# Shaping a nanobody against a Streptococcus RelE/ParE family toxin

The target is a type II toxin-antitoxin system RelE/ParE family toxin from Streptococcus.

Target sequence: MDRYKVELAPEVFEQIQSIKNYITVVLQSLVNADRTVERIFDDLERLELFPERGFDADEKVGVQLSKHVKSRGISISKGSYLAFYTIKEDEKLVYVTHLVSSKSDYASLFKL

Starting nanobody, numbered sequentially along its chain: EVQLVESGGGLVQAGGSLRLSCVASGIDFPKNWMAWYRQPPGNERDWVATILRRFTFYADSVKGRFTVSRDNAKNTLYLQMNSLEPEDTATYYCWDDQNSIWGQGTLVTVSS

Structure prediction before any mutation:
């Protein structure tokens, strides 16, 4: 079974920290913060196998996100977030570029 | 009880290498968000590197020279520091984010 290396952009790490801080401080639930972060990493790690299972990110957003590599997306943490990623097949590399709330206007982030 | 004990610090010439260790007890090592910070003399504590499961992140000042890793069987976090510079002189601290605890620190002095 082919395994891909999964790497995260710095912006994704910052977003995970922001999510954890929000649940901890604003919602006052360290337990739910830890569980949410755990689910996020569990779901991102599953991209090591079958990363092609994600949806077409360009279609979801309405623009071409990358000229050179496949852009895919998955729903994570029970549908609370979307992760967008690219696949470099020749390197067996999945690079996670964005983590956004599924309820946000994330399509506008990519439009000029 | 959760405890973190750093070791491996010392005096080293510029261009040299050191490997720091942080032995942890009372934590679930594979799931923990752990980090290295450093406090230069007379300055605030600065982030150096983070490990989250298998994902690693680095401050720009150490990227390419430092490597964070861990051995889950030994409950030990490592920081391999190569190509050391006098600006790397600091007390280095291990941090466990889940339990919000610091180690005691280990002093690294890099002479020119």
């Amino acid at each position: 079974m082919d395994r891909y290396k999964v790497e995260l952009a710095p912006e994704v790490f910052e977003q995970i920290q922001s999510i954890k801080n929000y649940i901890t401080v604003v919602l006052q639930s360290l337990v739910n913060a830890d569980r949410t972060v755990e689910r996020i990493f569990d779901d991102l790690e599953r991209l090591e196998l079958f990363p092609e299972r994600g949806f077409d990110a360009d279609e979801k957003v309405g623009v071409q996100l990358s000229k050179h590599v496949k852009s895919r997306g998955i729903s994570i943490s029970k549908g609370s977030y979307l992760a967008f990623y690219t696949i470099k097949e020749d390197e067996k590399l999945v690079y996670v570029t964005h983590l956004v709330s599924s309820k946000s206007d994330y399509a506008s982030l990519f439009k000029l | 009880e959760v405890q973190l004990v750093e070791s491996g610090g010392g005096l080293v010439q510029a261009g040299g290498s050191l490997r720091l260790s942080c032995v942890a007890s009372g934590i679930d090592f594979p799931k923990n968000w752990m980090a290295w910070y450093r406090q230069p003399p007379g300055n605030e504590r600065d982030w150096v590197a983070t490990i989250l499961r298998r994902f690693t992140f680095y401050a720009d000042s150490v990227k390419g020279r430092f490597t964070v890793s861990r051995d889950n069987a030994k409950n030990t976090l490592y920081l391999q520091m190569n190509s050391l510079e006098p600006e790397d002189t600091a007390t280095y601290y291990c941090w466990d984010d889940q339990n919000s605890i610091w180690g005691q620190g280990t002093l690294v002095t890099v002479s020119s």

All structures and binding outcomes described here are computed predictions, not measurements.

## 1. T50I+R53D+D97N

Does T50I+R53D+D97N strengthen the nanobody's binding to the target? No, predicted binding gets weaker. In the starting design, our first parent, CDR2 residue Thr50 touches target Phe13, while Arg53 lies against target Phe41 and forms salt bridges with Asp42 and Glu45. In CDR3, Asp97 pairs with target Lys20. The candidate has no reliable pose. An aspartate facing acidic residues is a plausible culprit, but the mutations cannot be judged separately.

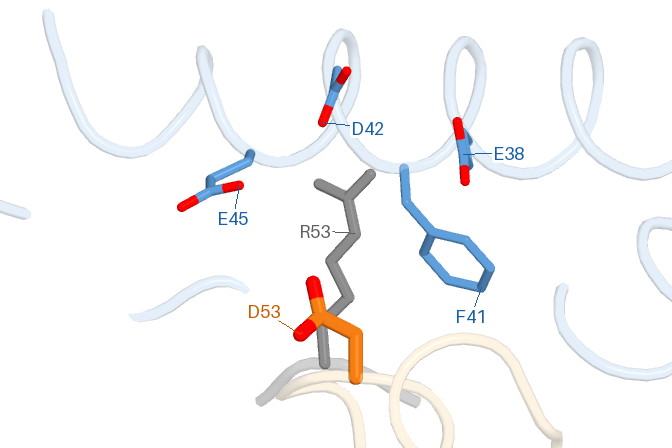
R53D, with the old side chain in gray, the new one in orange, and target Glu38, Phe41, Asp42 and Glu45 in blue. In every panel, a dashed line is a polar contact in that particular model; the description keeps to bonds found in a majority of the models.

## 2. R54Y

Does R54Y favour or disfavour binding? It is predicted to do neither, so the parent stays. Arg54, in CDR2, forms a salt bridge with target Glu48. Tyrosine instead hydrogen-bonds to Glu48 and rests against it and Glu45, which seems a fair exchange for the charge pair.

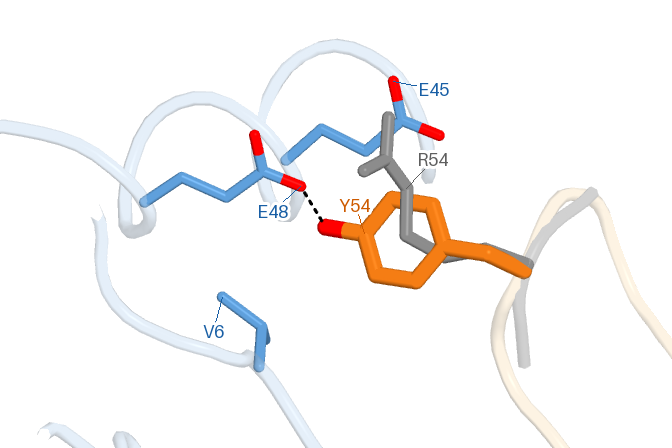
R54Y beside target Val6, Glu45 and Glu48.

## 3. W33Y

Would W33Y tighten or loosen the grip on the target? Loosen it, by prediction. Trp33, in CDR1, spreads over Phe13, Ile16, Gln17 and Lys20 along a target helix. With tyrosine, the nanobody cannot be placed with confidence, so the cause is unclear, but an aromatic ring alone does not appear to be enough.

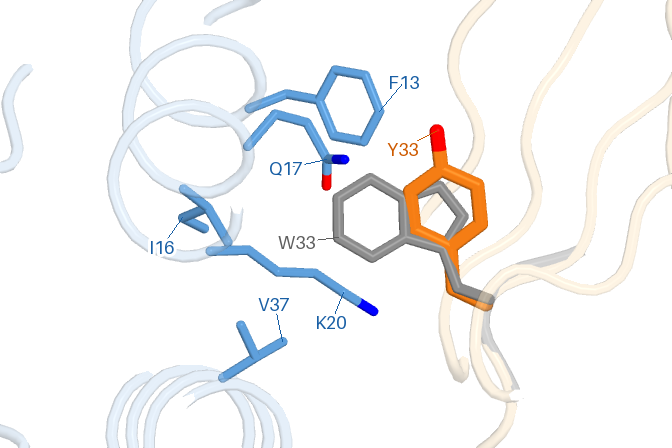
W33Y with target Phe13, Ile16, Gln17, Lys20 and Val37.

## 4. F55V

Does F55V strengthen binding? No, modelled binding weakens. Phe55, in CDR2, nestles between Val6 and Leu8 on a target strand and Phe41 and Glu45 on a helix. The candidate yields no dependable complex. Valine is also hydrophobic, but probably too short to fill this largely nonpolar patch.

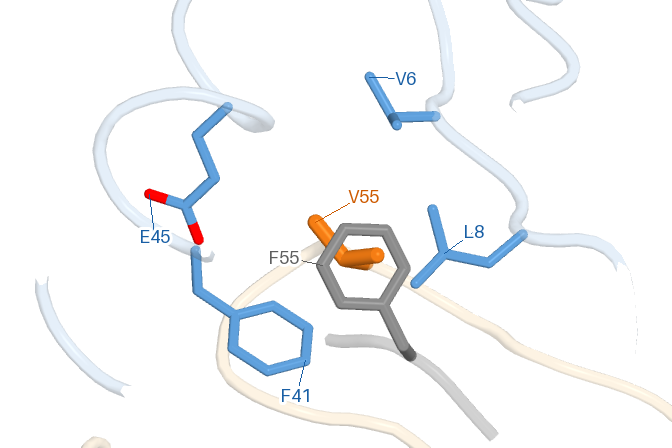
F55V among target Val6, Leu8, Phe41 and Glu45.

## 5. L52I

Is L52I favourable or unfavourable for binding? It is predicted to be favourable, and this candidate becomes the parent. At this CDR2 position, leucine and isoleucine both touch target Phe13 and Phe41, so the contacts do not explain the gain. Branching nearer the backbone may simply fit better against those rings.

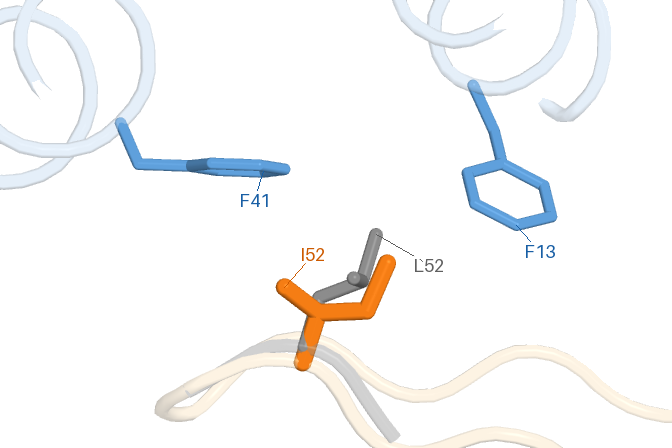
L52I next to target Phe13 and Phe41.

## 6. R53L+F55W+F57Y

Would R53L+F55W+F57Y, all in CDR2, tighten or loosen the grip? The computed grip loosens. In the parent, Arg53 pairs with target Asp42 and Glu45 and hydrogen-bonds to the Glu38 backbone, Phe55 fills its nonpolar patch, and Phe57 meets target Leu8 and Phe13. No convincing pose emerges for the candidate. Leucine cannot make arginine's polar bonds and the larger rings may crowd the interface, but no single cause is isolated.

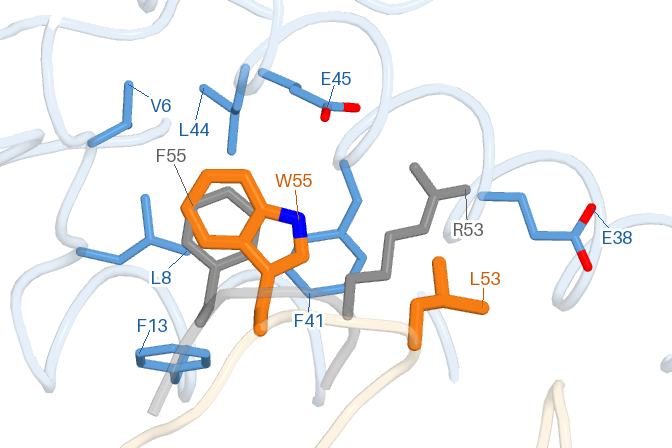
F55W and R53L with target residues including Val6, Leu8, Glu38, Phe41 and Glu45.

## 7. W33L

Does W33L strengthen binding? No, predicted binding stays about the same, and the parent is kept. Trp33 here reaches target Phe13, Gln17, Lys20, Val37 and Phe41, whereas leucine reaches only Phe13. Binder Ile52 also leaves target Phe13, and Arg53 loses its backbone hydrogen bond. The contacts do not explain why this costs so little. Since tyrosine fares worse, nonpolar character may matter more here than size.

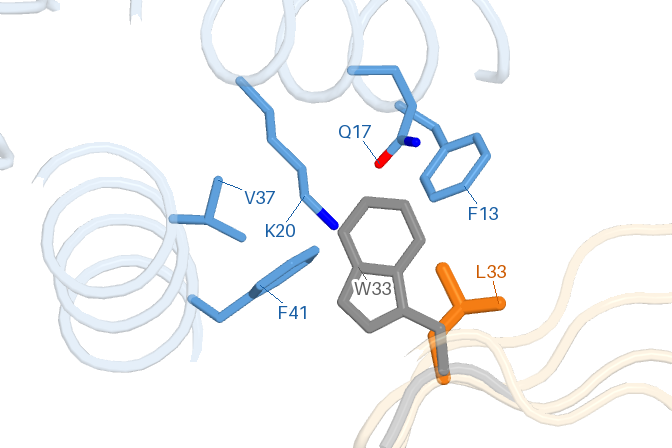
W33L with target Phe13, Gln17, Lys20, Val37 and Phe41.

## 8. I52Q

Does I52Q favour or disfavour binding? It disfavours binding in the prediction. Ile52 sits against target Phe13 and Phe41, and with glutamine the binding mode becomes uncertain. A polar amide probably pays to shed its water beside these rings without finding good hydrogen-bond partners.

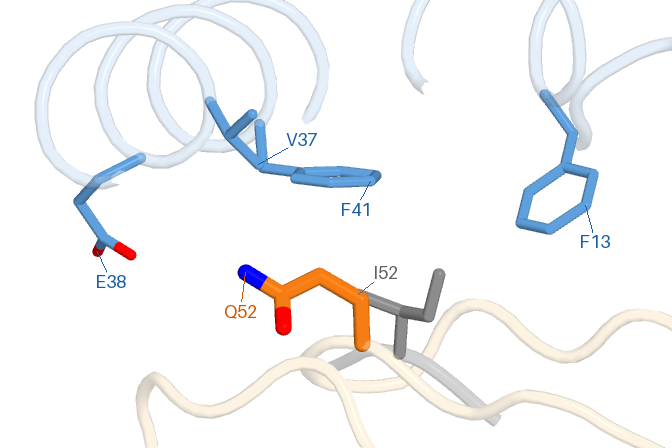
I52Q near target Phe13, Val37, Glu38 and Phe41.

## 9. T50D

Would T50D tighten or loosen the grip? Likely neither, according to the prediction, so Thr50 stays. Aspartate touches target Phe13 just as threonine does, although binder Ile52 loses contact with that ring. This CDR2 position appears able to accommodate a small charged side chain.

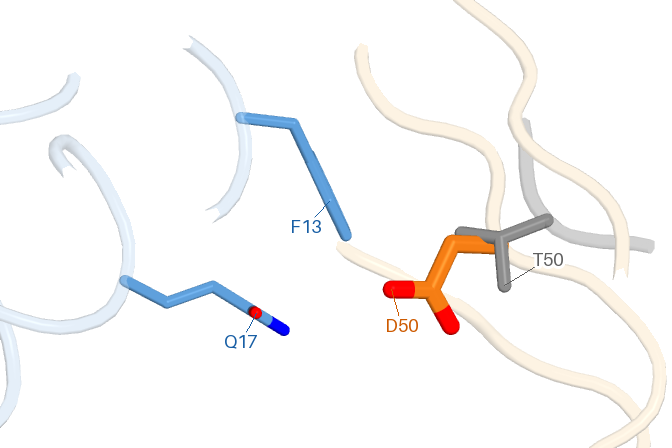
T50D beside target Phe13 and Gln17.

## 10. R53K

Does R53K strengthen binding? No, computed binding is about the same, and the parent stands. Lysine keeps the contact with target Phe41 and the salt bridge to Asp42, but not the bonds to Glu45 and the Glu38 backbone. Nearby, binder Phe55 gains target Leu44, while Ile52 and Arg54 no longer rest against target Phe13 and Glu48, respectively. Retaining the positive charge seems to count for more than retaining every bond.

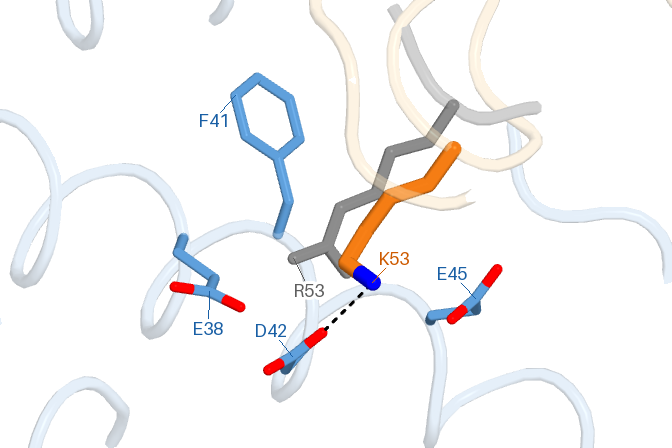
R53K with target Glu38, Phe41, Asp42 and Glu45.

## 11. R53E

Is R53E favourable or unfavourable for binding? It is predicted to be strongly unfavourable. Where Arg53 pairs with target Asp42 and Glu45, glutamate brings a negative charge, and no credible complex results. Repulsion from this acidic helix face, which also carries Glu38, is the likely reason.

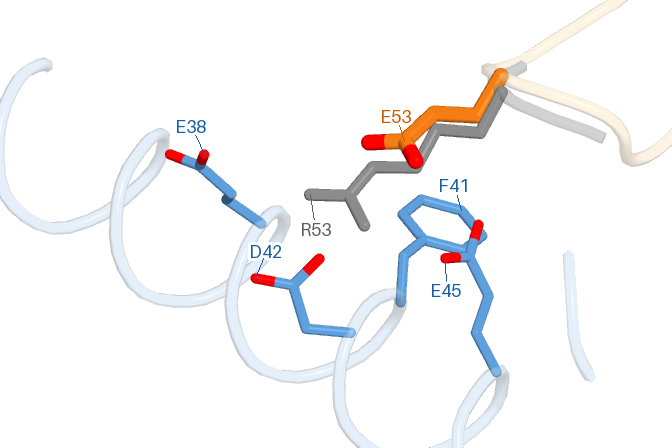
R53E with target Glu38, Phe41, Asp42 and Glu45.

## 12. F55D

Would F55D tighten or loosen the grip? It is expected to loosen it greatly. The Phe55 ring lies against target Val6, Leu8, Phe41 and Glu45, and the candidate finds no trustworthy pose without it. Aspartate presumably leaves a gap, as valine would, and also puts a negative charge among nonpolar residues and close to Glu45.

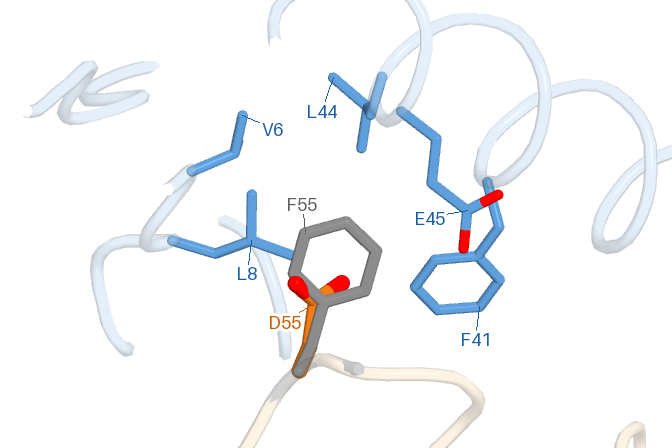
F55D laid onto the parent's pose, with target Val6, Leu8, Phe41, Leu44 and Glu45.

## 13. R53F

Does R53F strengthen binding? No, predicted binding gets weaker. Phenylalanine leans on target Glu38 and Phe41 but gives up arginine's salt bridges and backbone hydrogen bond. Binder Phe55 gains target Leu44 and Ile52 loses target Phe13, as with lysine, so those shifts are unlikely to be the cause. The single mutations at position 53 suggest an order: positive is best, neutral worse and negative worst.

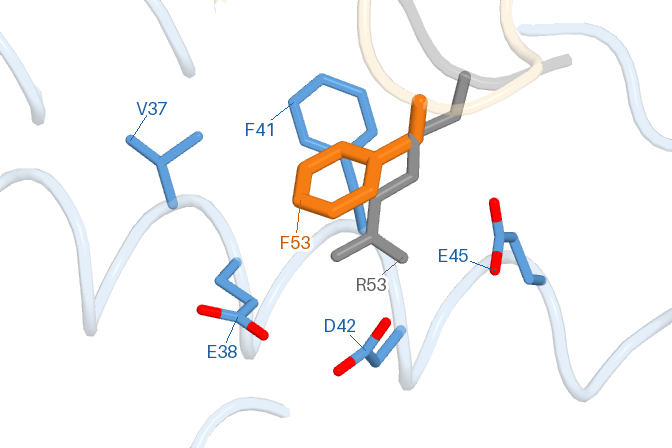
R53F with target Val37, Glu38, Phe41, Asp42 and Glu45.

## 14. R53N+F55Y+D97N

Does R53N+F55Y+D97N favour or disfavour binding? It heavily disfavours modelled binding. The mutations remove the charges that link Arg53 to target Asp42 and Glu45 and Asp97 to target Lys20, and add a hydroxyl to the ring facing target Val6 and Leu8. The candidate's placement is unresolved. The lost charge at position 53 fits the earlier pattern, though each mutation's share is unknown.

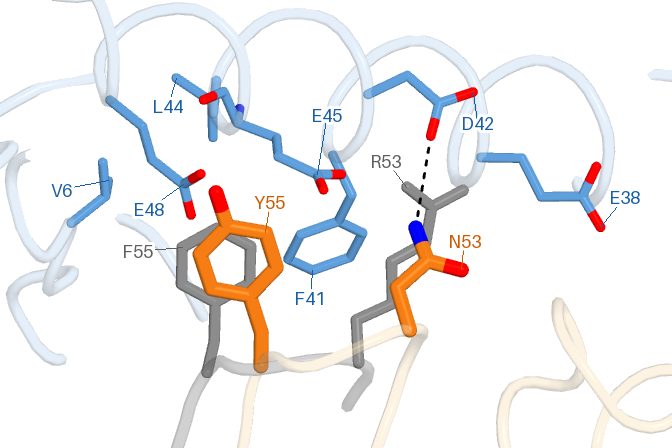
F55Y and R53N with target residues including Val6, Phe41, Asp42 and Glu45.

## 15. R54Y+D97N+Q98N

Would R54Y+D97N+Q98N tighten or loosen the grip? Tighten it, by prediction, and this candidate becomes the parent. Arg54 pairs with target Glu48 but also sits near the like-charged target Arg3, while Tyr54 makes no lasting contact. In CDR3, Asn97 only grazes target Lys20, where Asp97 forms a salt bridge. Asn98 brushes target Leu30 and Asp34, whereas Gln98 has no regular partner.

Relief of repulsion from Arg3 might help, yet R54Y alone makes little difference in the starting design. The contacts leave the gain unexplained, and no one mutation earns the credit.

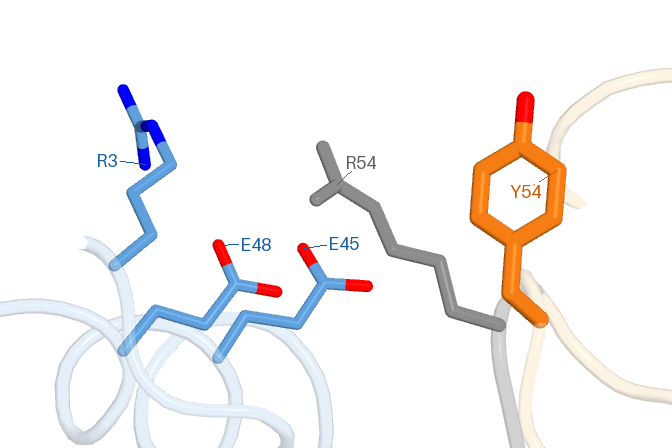
R54Y near target Arg3, Glu45 and Glu48.

## 16. F57D

Does F57D strengthen binding? Yes, predicted binding is far stronger, and the mutation is carried forward. Phe57, in CDR2, touches target Leu8 and Phe13, while aspartate touches Pro10 and Phe13. Binder Tyr54 now lies against target Glu45 and hydrogen-bonds to Glu48, and Trp33 trades target Phe13 and Lys20 for Phe41. Asp57 forms no salt bridge, so the benefit may come from a smaller side chain letting the loops settle differently.

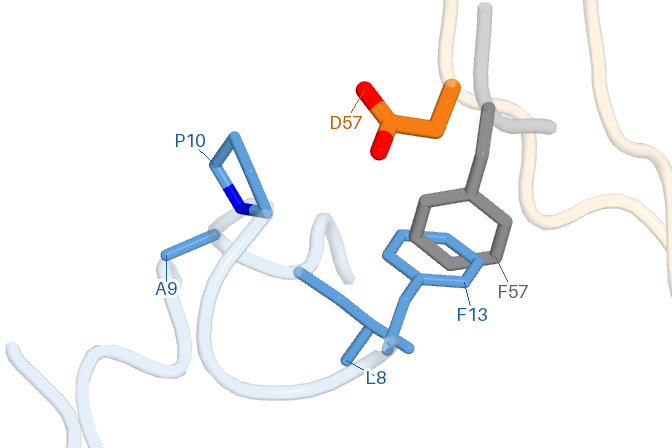
F57D beside target Leu8, Ala9, Pro10 and Phe13.

## 17. I52H+R53N+F55V

Does I52H+R53N+F55V favour or disfavour binding? It is predicted to disfavour binding sharply, so the parent stays. These CDR2 residues all meet target Phe41 in the parent, with Arg53 also bridging to target Asp42 and Glu45 and Phe55 covering target Val6, Leu8 and Phe13. The candidate has no well-defined pose. Added polarity at 52, lost charge at 53 and lost bulk at 55 may each contribute.

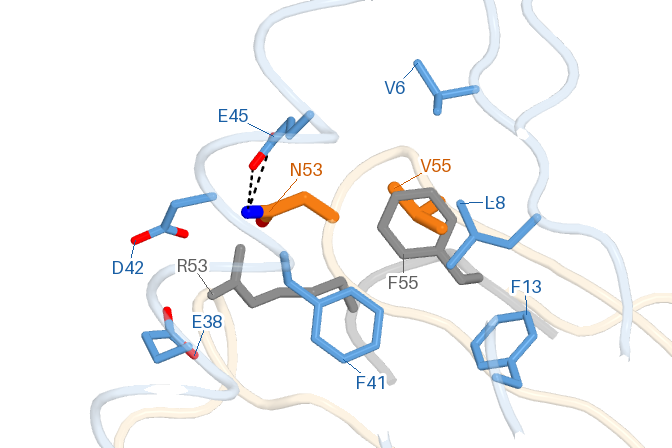
F55V and R53N with target residues including Val6, Leu8, Phe41, Asp42 and Glu45.

## What this target wants from a binder

The best design carries L52I+R54Y+F57D+D97N+Q98N. It is predicted to bind far better than the start, and its interface is modelled with confidence.

Final sequence: EVQLVESGGGLVQAGGSLRLSCVASGIDFPKNWMAWYRQPPGNERDWVATIIRYFTDYADSVKGRFTVSRDNAKNTLYLQMNSLEPEDTATYYCWDNNNSIWGQGTLVTVSS

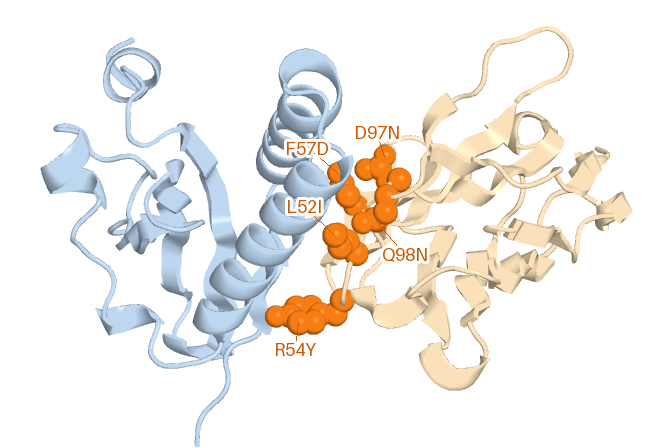
The whole final complex, with the target in pale blue, the nanobody in pale orange and side chains that differ from the start as orange spheres.

The predictions favour a CDR2 that combines nonpolar packing around target Phe41 with a positive charge facing target Asp42 and Glu45. That means isoleucine at binder position 52, arginine or lysine at 53, and phenylalanine at 55, reaching target Val6 and Leu8. At 57, beside target Pro10 and Phe13, they much prefer the small aspartate to phenylalanine.

Around this core, binder position 33 accepts tryptophan or leucine, and 50 accepts threonine or aspartate. Tyr54, Asn97 and Asn98 are favoured as a set. In the final model, Tyr54 hydrogen-bonds to target Glu48, Asn97 hydrogen-bonds to target Gln17 and has a backbone hydrogen bond with Lys20, and CDR1 residue Lys31 pairs with target Glu38.

Above all, the predictions argue against acidic residues at binder positions 53 and 55. They also disfavour an uncharged residue at 53, valine at 55, glutamine at 52 and tyrosine at 33.